A nanobody against a Spirosomataceae glyoxalase

The target was a glyoxalase from Spirosomataceae, or possibly one domain of it. The site lay almost entirely on helices, across a surface rich in charged and polar side chains.

Target sequence: MEQSPEAFQNGTLRSILKLHNDLFTSLFRNYLVKRKQGGPDGRFARITQPEQVAYIDHTIRTDQKFKNLLVGTVVGQFTTAELSAFLADEAELTRRIVGMIIDRLSSQLTLLIRADQAAE

Starting nanobody: EVQLLESGGGLVQPGGSLRLSCAASGFSIEDYPMSWVRQAPGKGPEWVSGIFAFTDTAYYAASVKGRFTISRDNSKNTLYLQMNSLRAEDTAVYYCARNDYGIGKGGLGPRGQGTLVTVSS

Backbone model:
């Protein structure tokens, strides 16, 4: 059975991304730290908000290992029925997942800048 | 069928204000990030402003920040751009767009046919 990308996004993806919000923000903060861009005094914190959004967008679309980690985190939360629906339109739904992760991170820029309490 | 219809453009003097509207059908505007993009004569498209799904969080190109405000009314399924302190360089066709693949210019999906804003200097 085929769902529209819109129905899958609204019925499956949104709740998974909302439930795991702290996971995605933590993964991105760690990514920034590994690239020596992170923390409240790092380069990411010093650029403008549109540039921060552009950085997130570019990074996730072009770093295939990181993109696959993020997408896999979402896919790993599917039931078998949800996985079947996903696989029926995998290319399109993968693009939707990537976009929704970018949106979630970009709407929470202050969480990406702050120092991790365990490490900086 | 996804449709976006822009309106509210027109001729205005520098310093003036306009409010653009974008009526959406075929989807709920709260479910997607939405953007305004403009194209001045003889130039490529320029992203102006975006608003995120399920929040009122918005962001703006530096050229319009402080002068333009993006908003939406989910009950009317309509996106707005309030443009204040207009300048000649704001002259363009303004398009509203749904962001299918993420906020910002890299994630733009369907857009409308546009509404012309002319700011005479």
């Amino acid at each position: 059975m085929e769902q529209s990308p819109e129905a899958f996004q609204n019925g499956t993806l949104r709740s998974i991304l909302k439930l795991h919000n702290d996971l995605f923000t933590s993964l991105f903060r760690n990514y920034l730290v590994k690239r020596k861009q992170g923390g409240p005094d790092g380069r990411f914190a010093r650029i403008t908000q549109p540039e921060q959004v552009a950085y997130i967008d570019h990074t996730i679309r072009t770093d295939q290992k990181f993109k696959n980690l993020l997408v896999g985190t979402v896919v790993g939360q599917f039931t078998t029925a949800e996985l079947s629906a996903f696989l029926a339109d995998e290319a399109e739904l993968t693009r939707r997942i990537v976009g929704m992760i970018i949106d979630r991170l970009s709407s929470q820029l202050t969480l990406l800048i702050r120092a991790d309490q365990a490490a900086e | 069928e996804v449709q976006l219809l822009e309106s509210g453009g027109g001729l205005v003097q520098p310093g003036g204000s306009l409010r653009l509207s974008c009526a959406a059908s075929g989807f709920s505007i709260e479910d997607y990030p939405m953007s305004w993009v403009r194209q001045a004569p003889g130039k490529g498209p320029e992203w102006v402003s975006g608003i995120f799904a399920f929040t009122d969080t918005a962001y703006y190109a530096a050229s319009v920040k402080g002068r333009f405000t993006i908003s939406r009314d989910n009950s009317k399924n309509t996106l707005y751009l309030q443009m204040n302190s207009l300048r000649a360089e704001d002259t363009a066709v303004y398009y509203c767009a749904r962001n299918d693949y993420g906020i910002g210019k890299g994630g733009l999906g369907p857009r409308g046919q546009g509404t012309l804003v002319t700011v005479s200097s």

All structures and binding outcomes here came from a predictive model, and none was measured in an assay. Residues are numbered sequentially along each chain, not by an antibody scheme. Every mutation was made in the binder, on the best design so far, called the parent sequence.

In the starting model, CDR1 placed Asp31, Tyr32 and Pro33 against target Arg14, Gln9 and Asp103, respectively. CDR2 contributed the rings of Phe52, Phe54 and Tyr59, while CDR3 formed salt bridges from Arg98 to target Glu6 and from Asp100 to target Arg96.

Step 1, Phe54→Trp in CDR2, left predicted affinity about the same, and the parent sequence was retained. Both rings rested against target Arg14. In this pose, the larger indole found no additional partner.

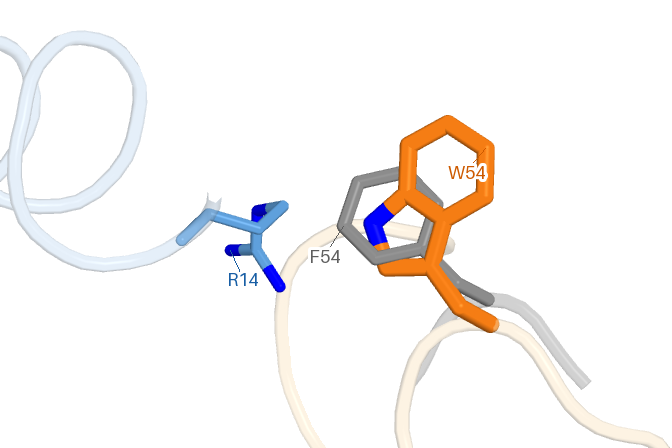
Phe54→Trp beside target Arg14, with the old side chain in gray, the new one in orange and target residues in blue. Here and below, any dashes link polar atoms that lie close in one sampled model; a bond that most other predictions lack is treated as absent in the text.

Step 2, Pro33→Arg in CDR1, was predicted to improve binding and entered the parent sequence. Proline had simply leaned on target Asp103. Arginine kept that contact and added a salt bridge, a plausible source of the gain. The pose also shifted: framework Trp47 met target Pro50, and binder Thr57 hydrogen-bonded to the backbone of target Ser107. Binder Arg98 lost its salt bridge to target Glu6 but escaped the like charge of target Arg96, so the benefit may have extended beyond the new ion pair.

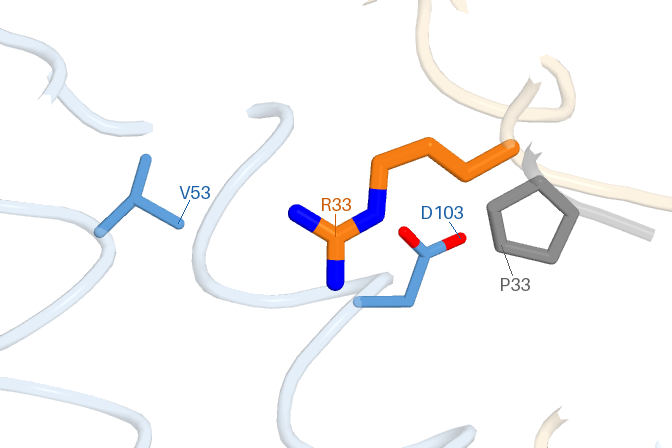
Pro33→Arg with target Val53 and Asp103.

In step 3, Phe52→Leu in CDR2 was strongly disfavored by the calculation and was dropped. The phenyl ring had lain across target Asp103, Ser106 and Ser107, whereas the leucine variant could not be placed reliably. Leucine is also hydrophobic, so the broad, flat shape of the ring was probably what mattered.

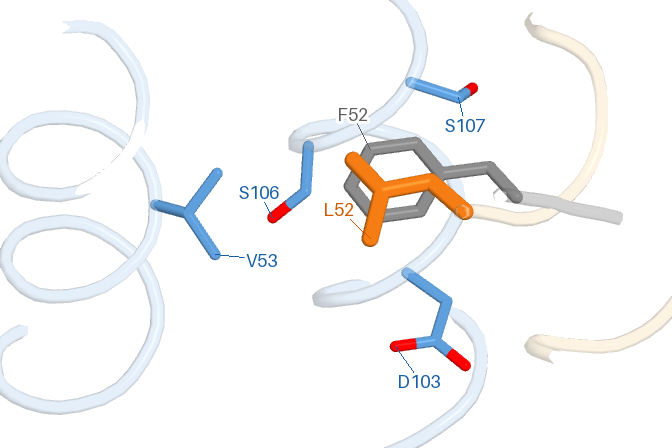
Phe52→Leu with target Val53, Asp103, Ser106 and Ser107.

Step 4 repeated Phe54→Trp, now with Arg33 present, and predicted affinity rose, giving a new parent sequence. Phenylalanine had contacted target Arg14 and Arg104, while tryptophan contacted Arg14 and Lys18. An indole offers a wide, electron-rich face to such long cationic side chains. The contrast with step 1 suggests that the shifted pose let the binder use it.

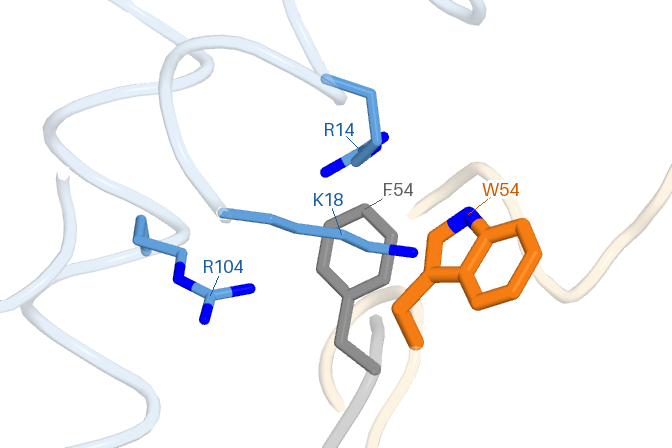
Phe54→Trp among target Arg14, Lys18 and Arg104.

Step 5 combined Tyr32→Leu + Phe52→Tyr + Thr57→Ser and was far inferior by the score, so none was kept. In the parent sequence, Tyr32 hydrogen-bonded to target Gln9, Phe52 covered target Ser106 and Ser107, and Thr57 also touched Ser107. The variant had no dependable pose to inspect. Leucine cannot make a side-chain hydrogen bond, and a hydroxyl at position 52 may have been hard to accommodate, but the effects could not be separated.

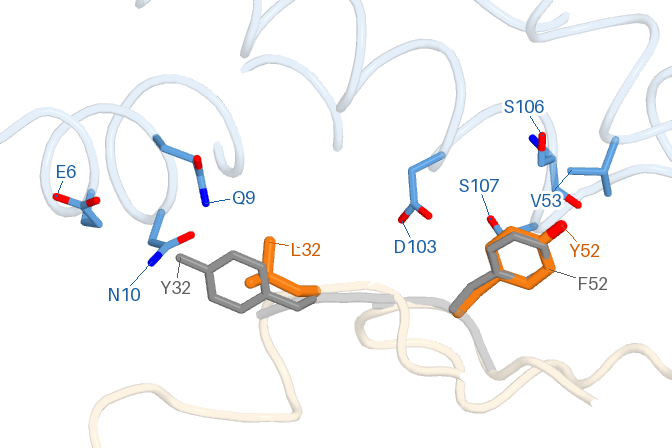
Phe52→Tyr and Tyr32→Leu laid onto the earlier pose, near target residues including Gln9, Asp103, Ser106 and Ser107.

With Arg33→Ile in step 6, predicted affinity fell sharply, and arginine stayed. Isoleucine could not replace the salt bridge to target Asp103, and the model found no convincing placement for the binder. Together with step 2, this argued for a long, positive side chain opposite that carboxylate.

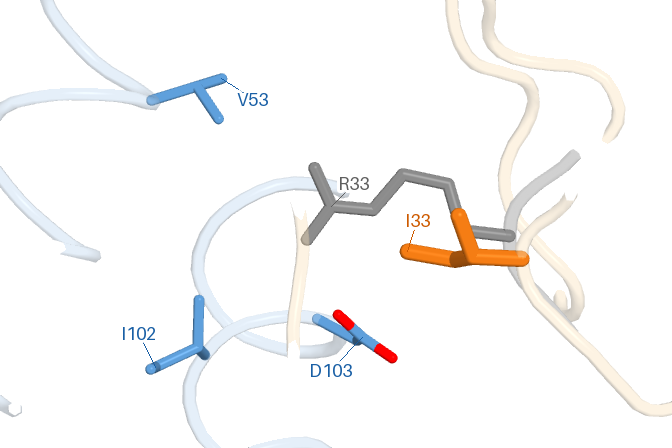
Arg33→Ile with target Val53, Ile102 and Asp103.

Step 7, Thr55→Asn + Thr57→Asn + Gly102→Ser, was favored by the calculation, and all three mutations joined the parent sequence. In CDR2, Thr55 had only grazed target Ser107 and Thr57 had rested against it. Both asparagines hydrogen-bonded to its backbone, a job that suits an amide. In CDR3, Gly102 had made a backbone hydrogen bond to target Arg95, whereas serine lay against target Arg96, which binder Tyr101 released. Binder Phe52 and Trp54 also gained contact with target Asp103, the tryptophan adding a hydrogen bond. A better-seated CDR2 seemed a likely explanation, although no single mutation could be credited.

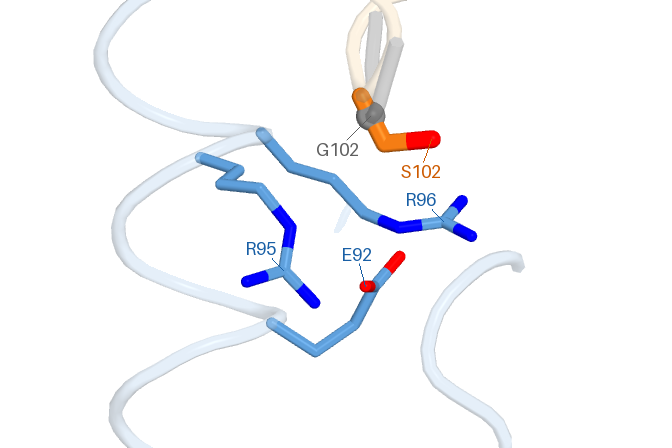
Gly102→Ser with target Glu92, Arg95 and Arg96.

Step 8, Phe52→Tyr + Tyr59→Arg + Ser102→Ile, was predicted to impair binding severely and was discarded. Tyr52 kept the partners of phenylalanine, and Ile102 reached target Glu92 and Arg95 as well as Arg96. Tyr59, however, had covered target Gln49, Pro50 and Val53, while arginine only brushed target Gln49, Ser106 and Leu109. CDR1 contacts were rearranged too, with Tyr32 moving its hydrogen bond from target Gln9 to Asn10. Taking a ring off the nonpolar proline and valine patch was one plausible cost.

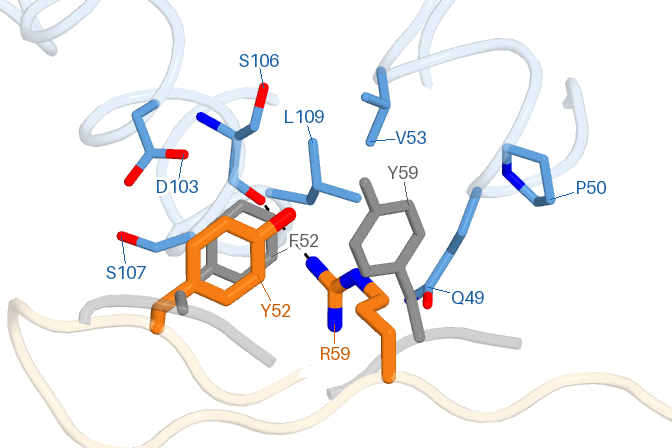
Phe52→Tyr and Tyr59→Arg with target residues including Gln49, Pro50, Val53, Asp103 and Ser106.

In step 9, Ile103→Tyr in CDR3 made no real difference to the score and was not adopted. Either residue hydrogen-bonded to target Arg61 through its own backbone, which probably explains why the side chain mattered so little.

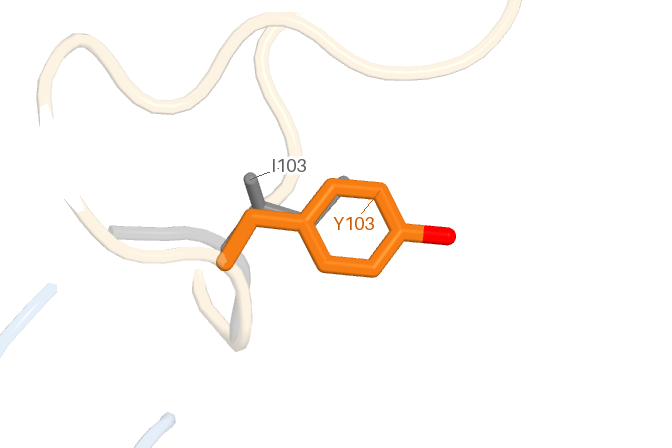
Ile103→Tyr, with no target residue close enough to be drawn.

Step 10 brought together Phe52→Tyr + Ile103→Tyr + Gly104→Glu and was far inferior by the score to the parent sequence, which stood. Tyr52 again kept the ring contacts, but position 103 lost its backbone bond to target Arg61. Glu104, like the glycine, hardly reached that arginine despite its complementary charge. Binder Trp47 lost its packing against target Pro50, as did Trp54 against target Asp103. Since Tyr103 alone had been neutral, suspicion fell on the other mutations or the combination. Tyr52 had now appeared in three strongly disfavored variants, though never alone.

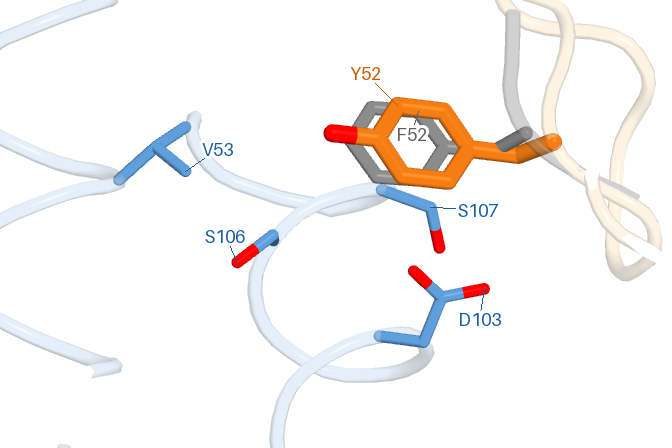
Phe52→Tyr with target Val53, Asp103, Ser106 and Ser107.

Step 11, Tyr101→Asn in CDR3, lowered predicted affinity, so tyrosine was retained. Its ring had contacted target Gln9, Gly99, Met100 and Asp103, with a hydrogen bond to the aspartate. Asparagine held the first three but was apparently too short to reach Asp103. The hydrogen bond from binder Tyr32 to target Gln9 also disappeared.

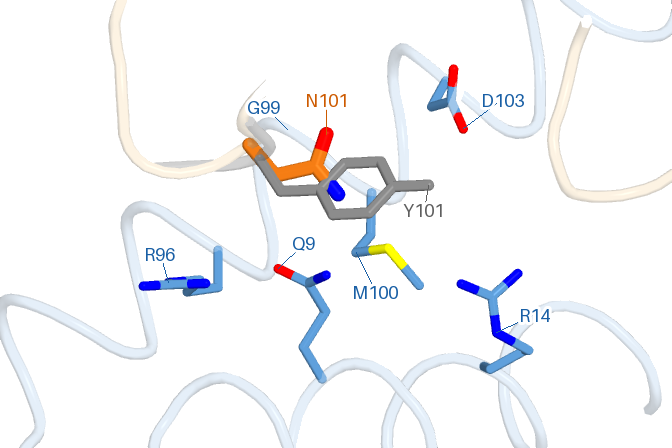
Tyr101→Asn with target residues including Gln9, Gly99, Met100 and Asp103.

Step 12, the reversion Trp54→Phe, was disfavored by the calculation and set aside. By then the indole spanned target Arg14, Leu17, Lys18, Met100, Asp103, Arg104 and Ser107, and hydrogen-bonded to Asp103. Phenylalanine, smaller and lacking a ring NH, kept only target Arg104. A new salt bridge from binder Asp31 to target Arg14 evidently did not make up the difference.

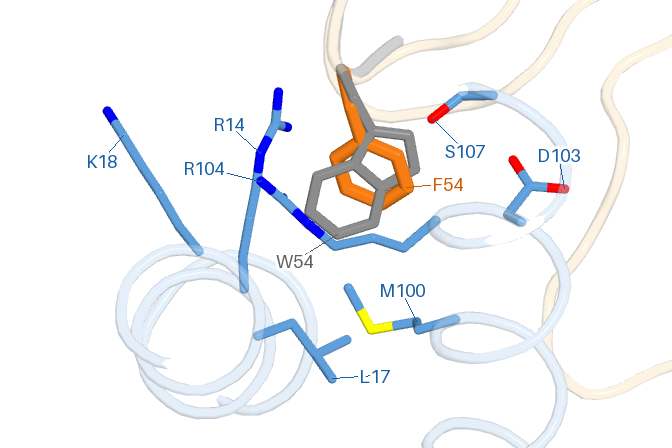
Trp54→Phe among target Arg14, Leu17, Lys18, Met100, Asp103, Arg104 and Ser107.

With Gly106→Tyr in step 13, predicted affinity was essentially unchanged, and the parent sequence remained. Both residues at this CDR3 position merely skimmed target Asp57, so the added ring appeared to find no useful surface.

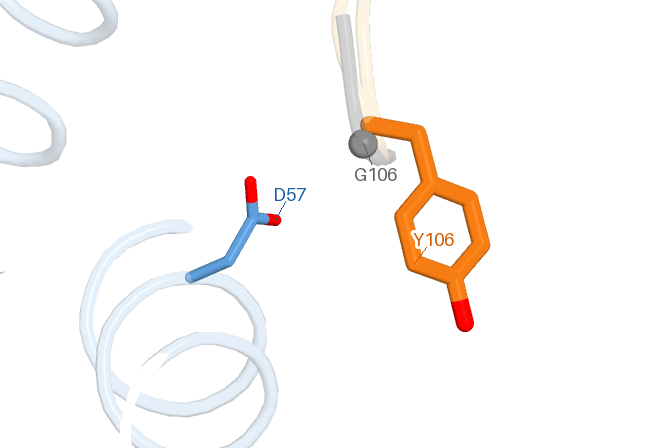
Gly106→Tyr near target Asp57.

Step 14, Asp31→Ile + Tyr59→Trp + Ser102→Tyr, produced a large fall in predicted affinity and was rejected. Asp31 had touched target Asn10 and made a backbone hydrogen bond to target Arg14. Isoleucine instead lay against target Gln9, Arg14 and Met100. Tyr102 added target Gly99 to the existing Arg96 contact. Trp59, however, had no stable partner, and binder Trp47 left target Pro50. As in step 8, uncovering the patch around that proline may have outweighed new contacts elsewhere, although position 59 was not tested alone.

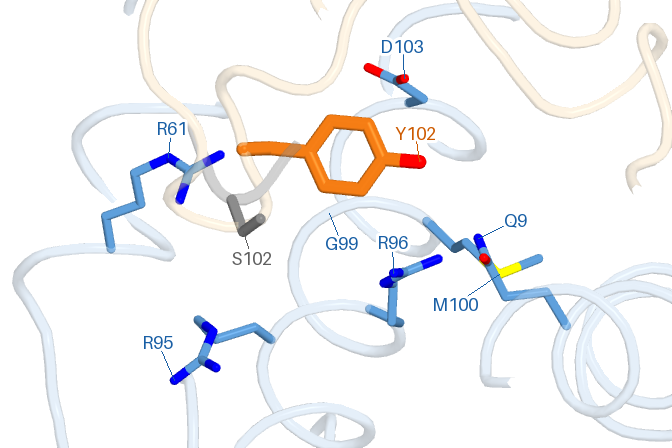
Ser102→Tyr, with the old binder laid onto the new pose, near target residues including Arg95, Arg96 and Gly99.

Step 15, Asn55→Tyr + Ile103→Val + Lys105→Asp, was predicted to impair binding greatly and was not carried forward. Tyr55 gave up the hydrogen bond to the backbone of target Ser107 for one to target Arg104, and leaned on both residues. Its neighbor Trp54 lost target Leu17 and Lys18, along with the hydrogen bond to target Asp103, perhaps because the new ring crowded it. The backbone bond to target Arg61 passed from binder position 103 to Gly104. Position 105 stayed at the fringe of target Asp57 and Arg61 with either charge. The individual costs remained unresolved.

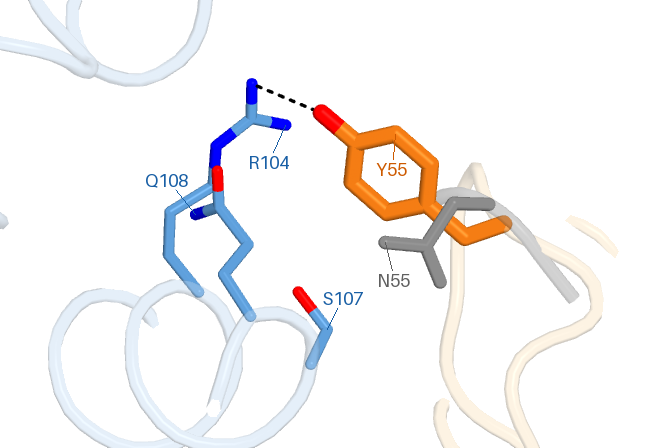
Asn55→Tyr with target Arg104, Ser107 and Gln108.

The best design overall was the one from step 7, carrying Pro33→Arg + Phe54→Trp + Thr55→Asn + Thr57→Asn + Gly102→Ser. It was far superior to the start by the score, and its interface was predicted with confidence.

Final nanobody: EVQLLESGGGLVQPGGSLRLSCAASGFSIEDYRMSWVRQAPGKGPEWVSGIFAWNDNAYYAASVKGRFTISRDNSKNTLYLQMNSLRAEDTAVYYCARNDYSIGKGGLGPRGQGTLVTVSS

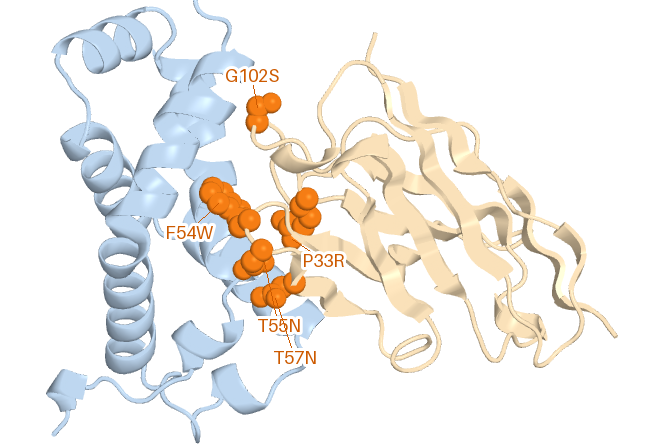
The whole final complex, with the target in pale blue, the binder in pale orange and side chains that differ from the start as orange spheres.

The predictions favored a binder organized around target Asp103, with Arg33 supplying the opposite charge, Phe52 a flat nonpolar face, and Trp54 and Tyr101 large rings that could also hydrogen-bond to it. Single mutations supported each of these choices, although tryptophan helped only once Arg33 was present. On the weaker evidence of combined mutations, the predictions also favored asparagines at binder positions 55 and 57 for the backbone of target Ser107, a small serine at 102 beside target Arg96, and Tyr59 with Trp47 over the patch around target Pro50.

They disfavored aliphatic replacements at binder positions 33 and 52, smaller side chains at 54 and 101, and combinations that put tyrosine at 52 or 55 or replaced Tyr59. Adding a ring at binder position 103 or 106, where the side chain had little to touch, brought no predicted benefit.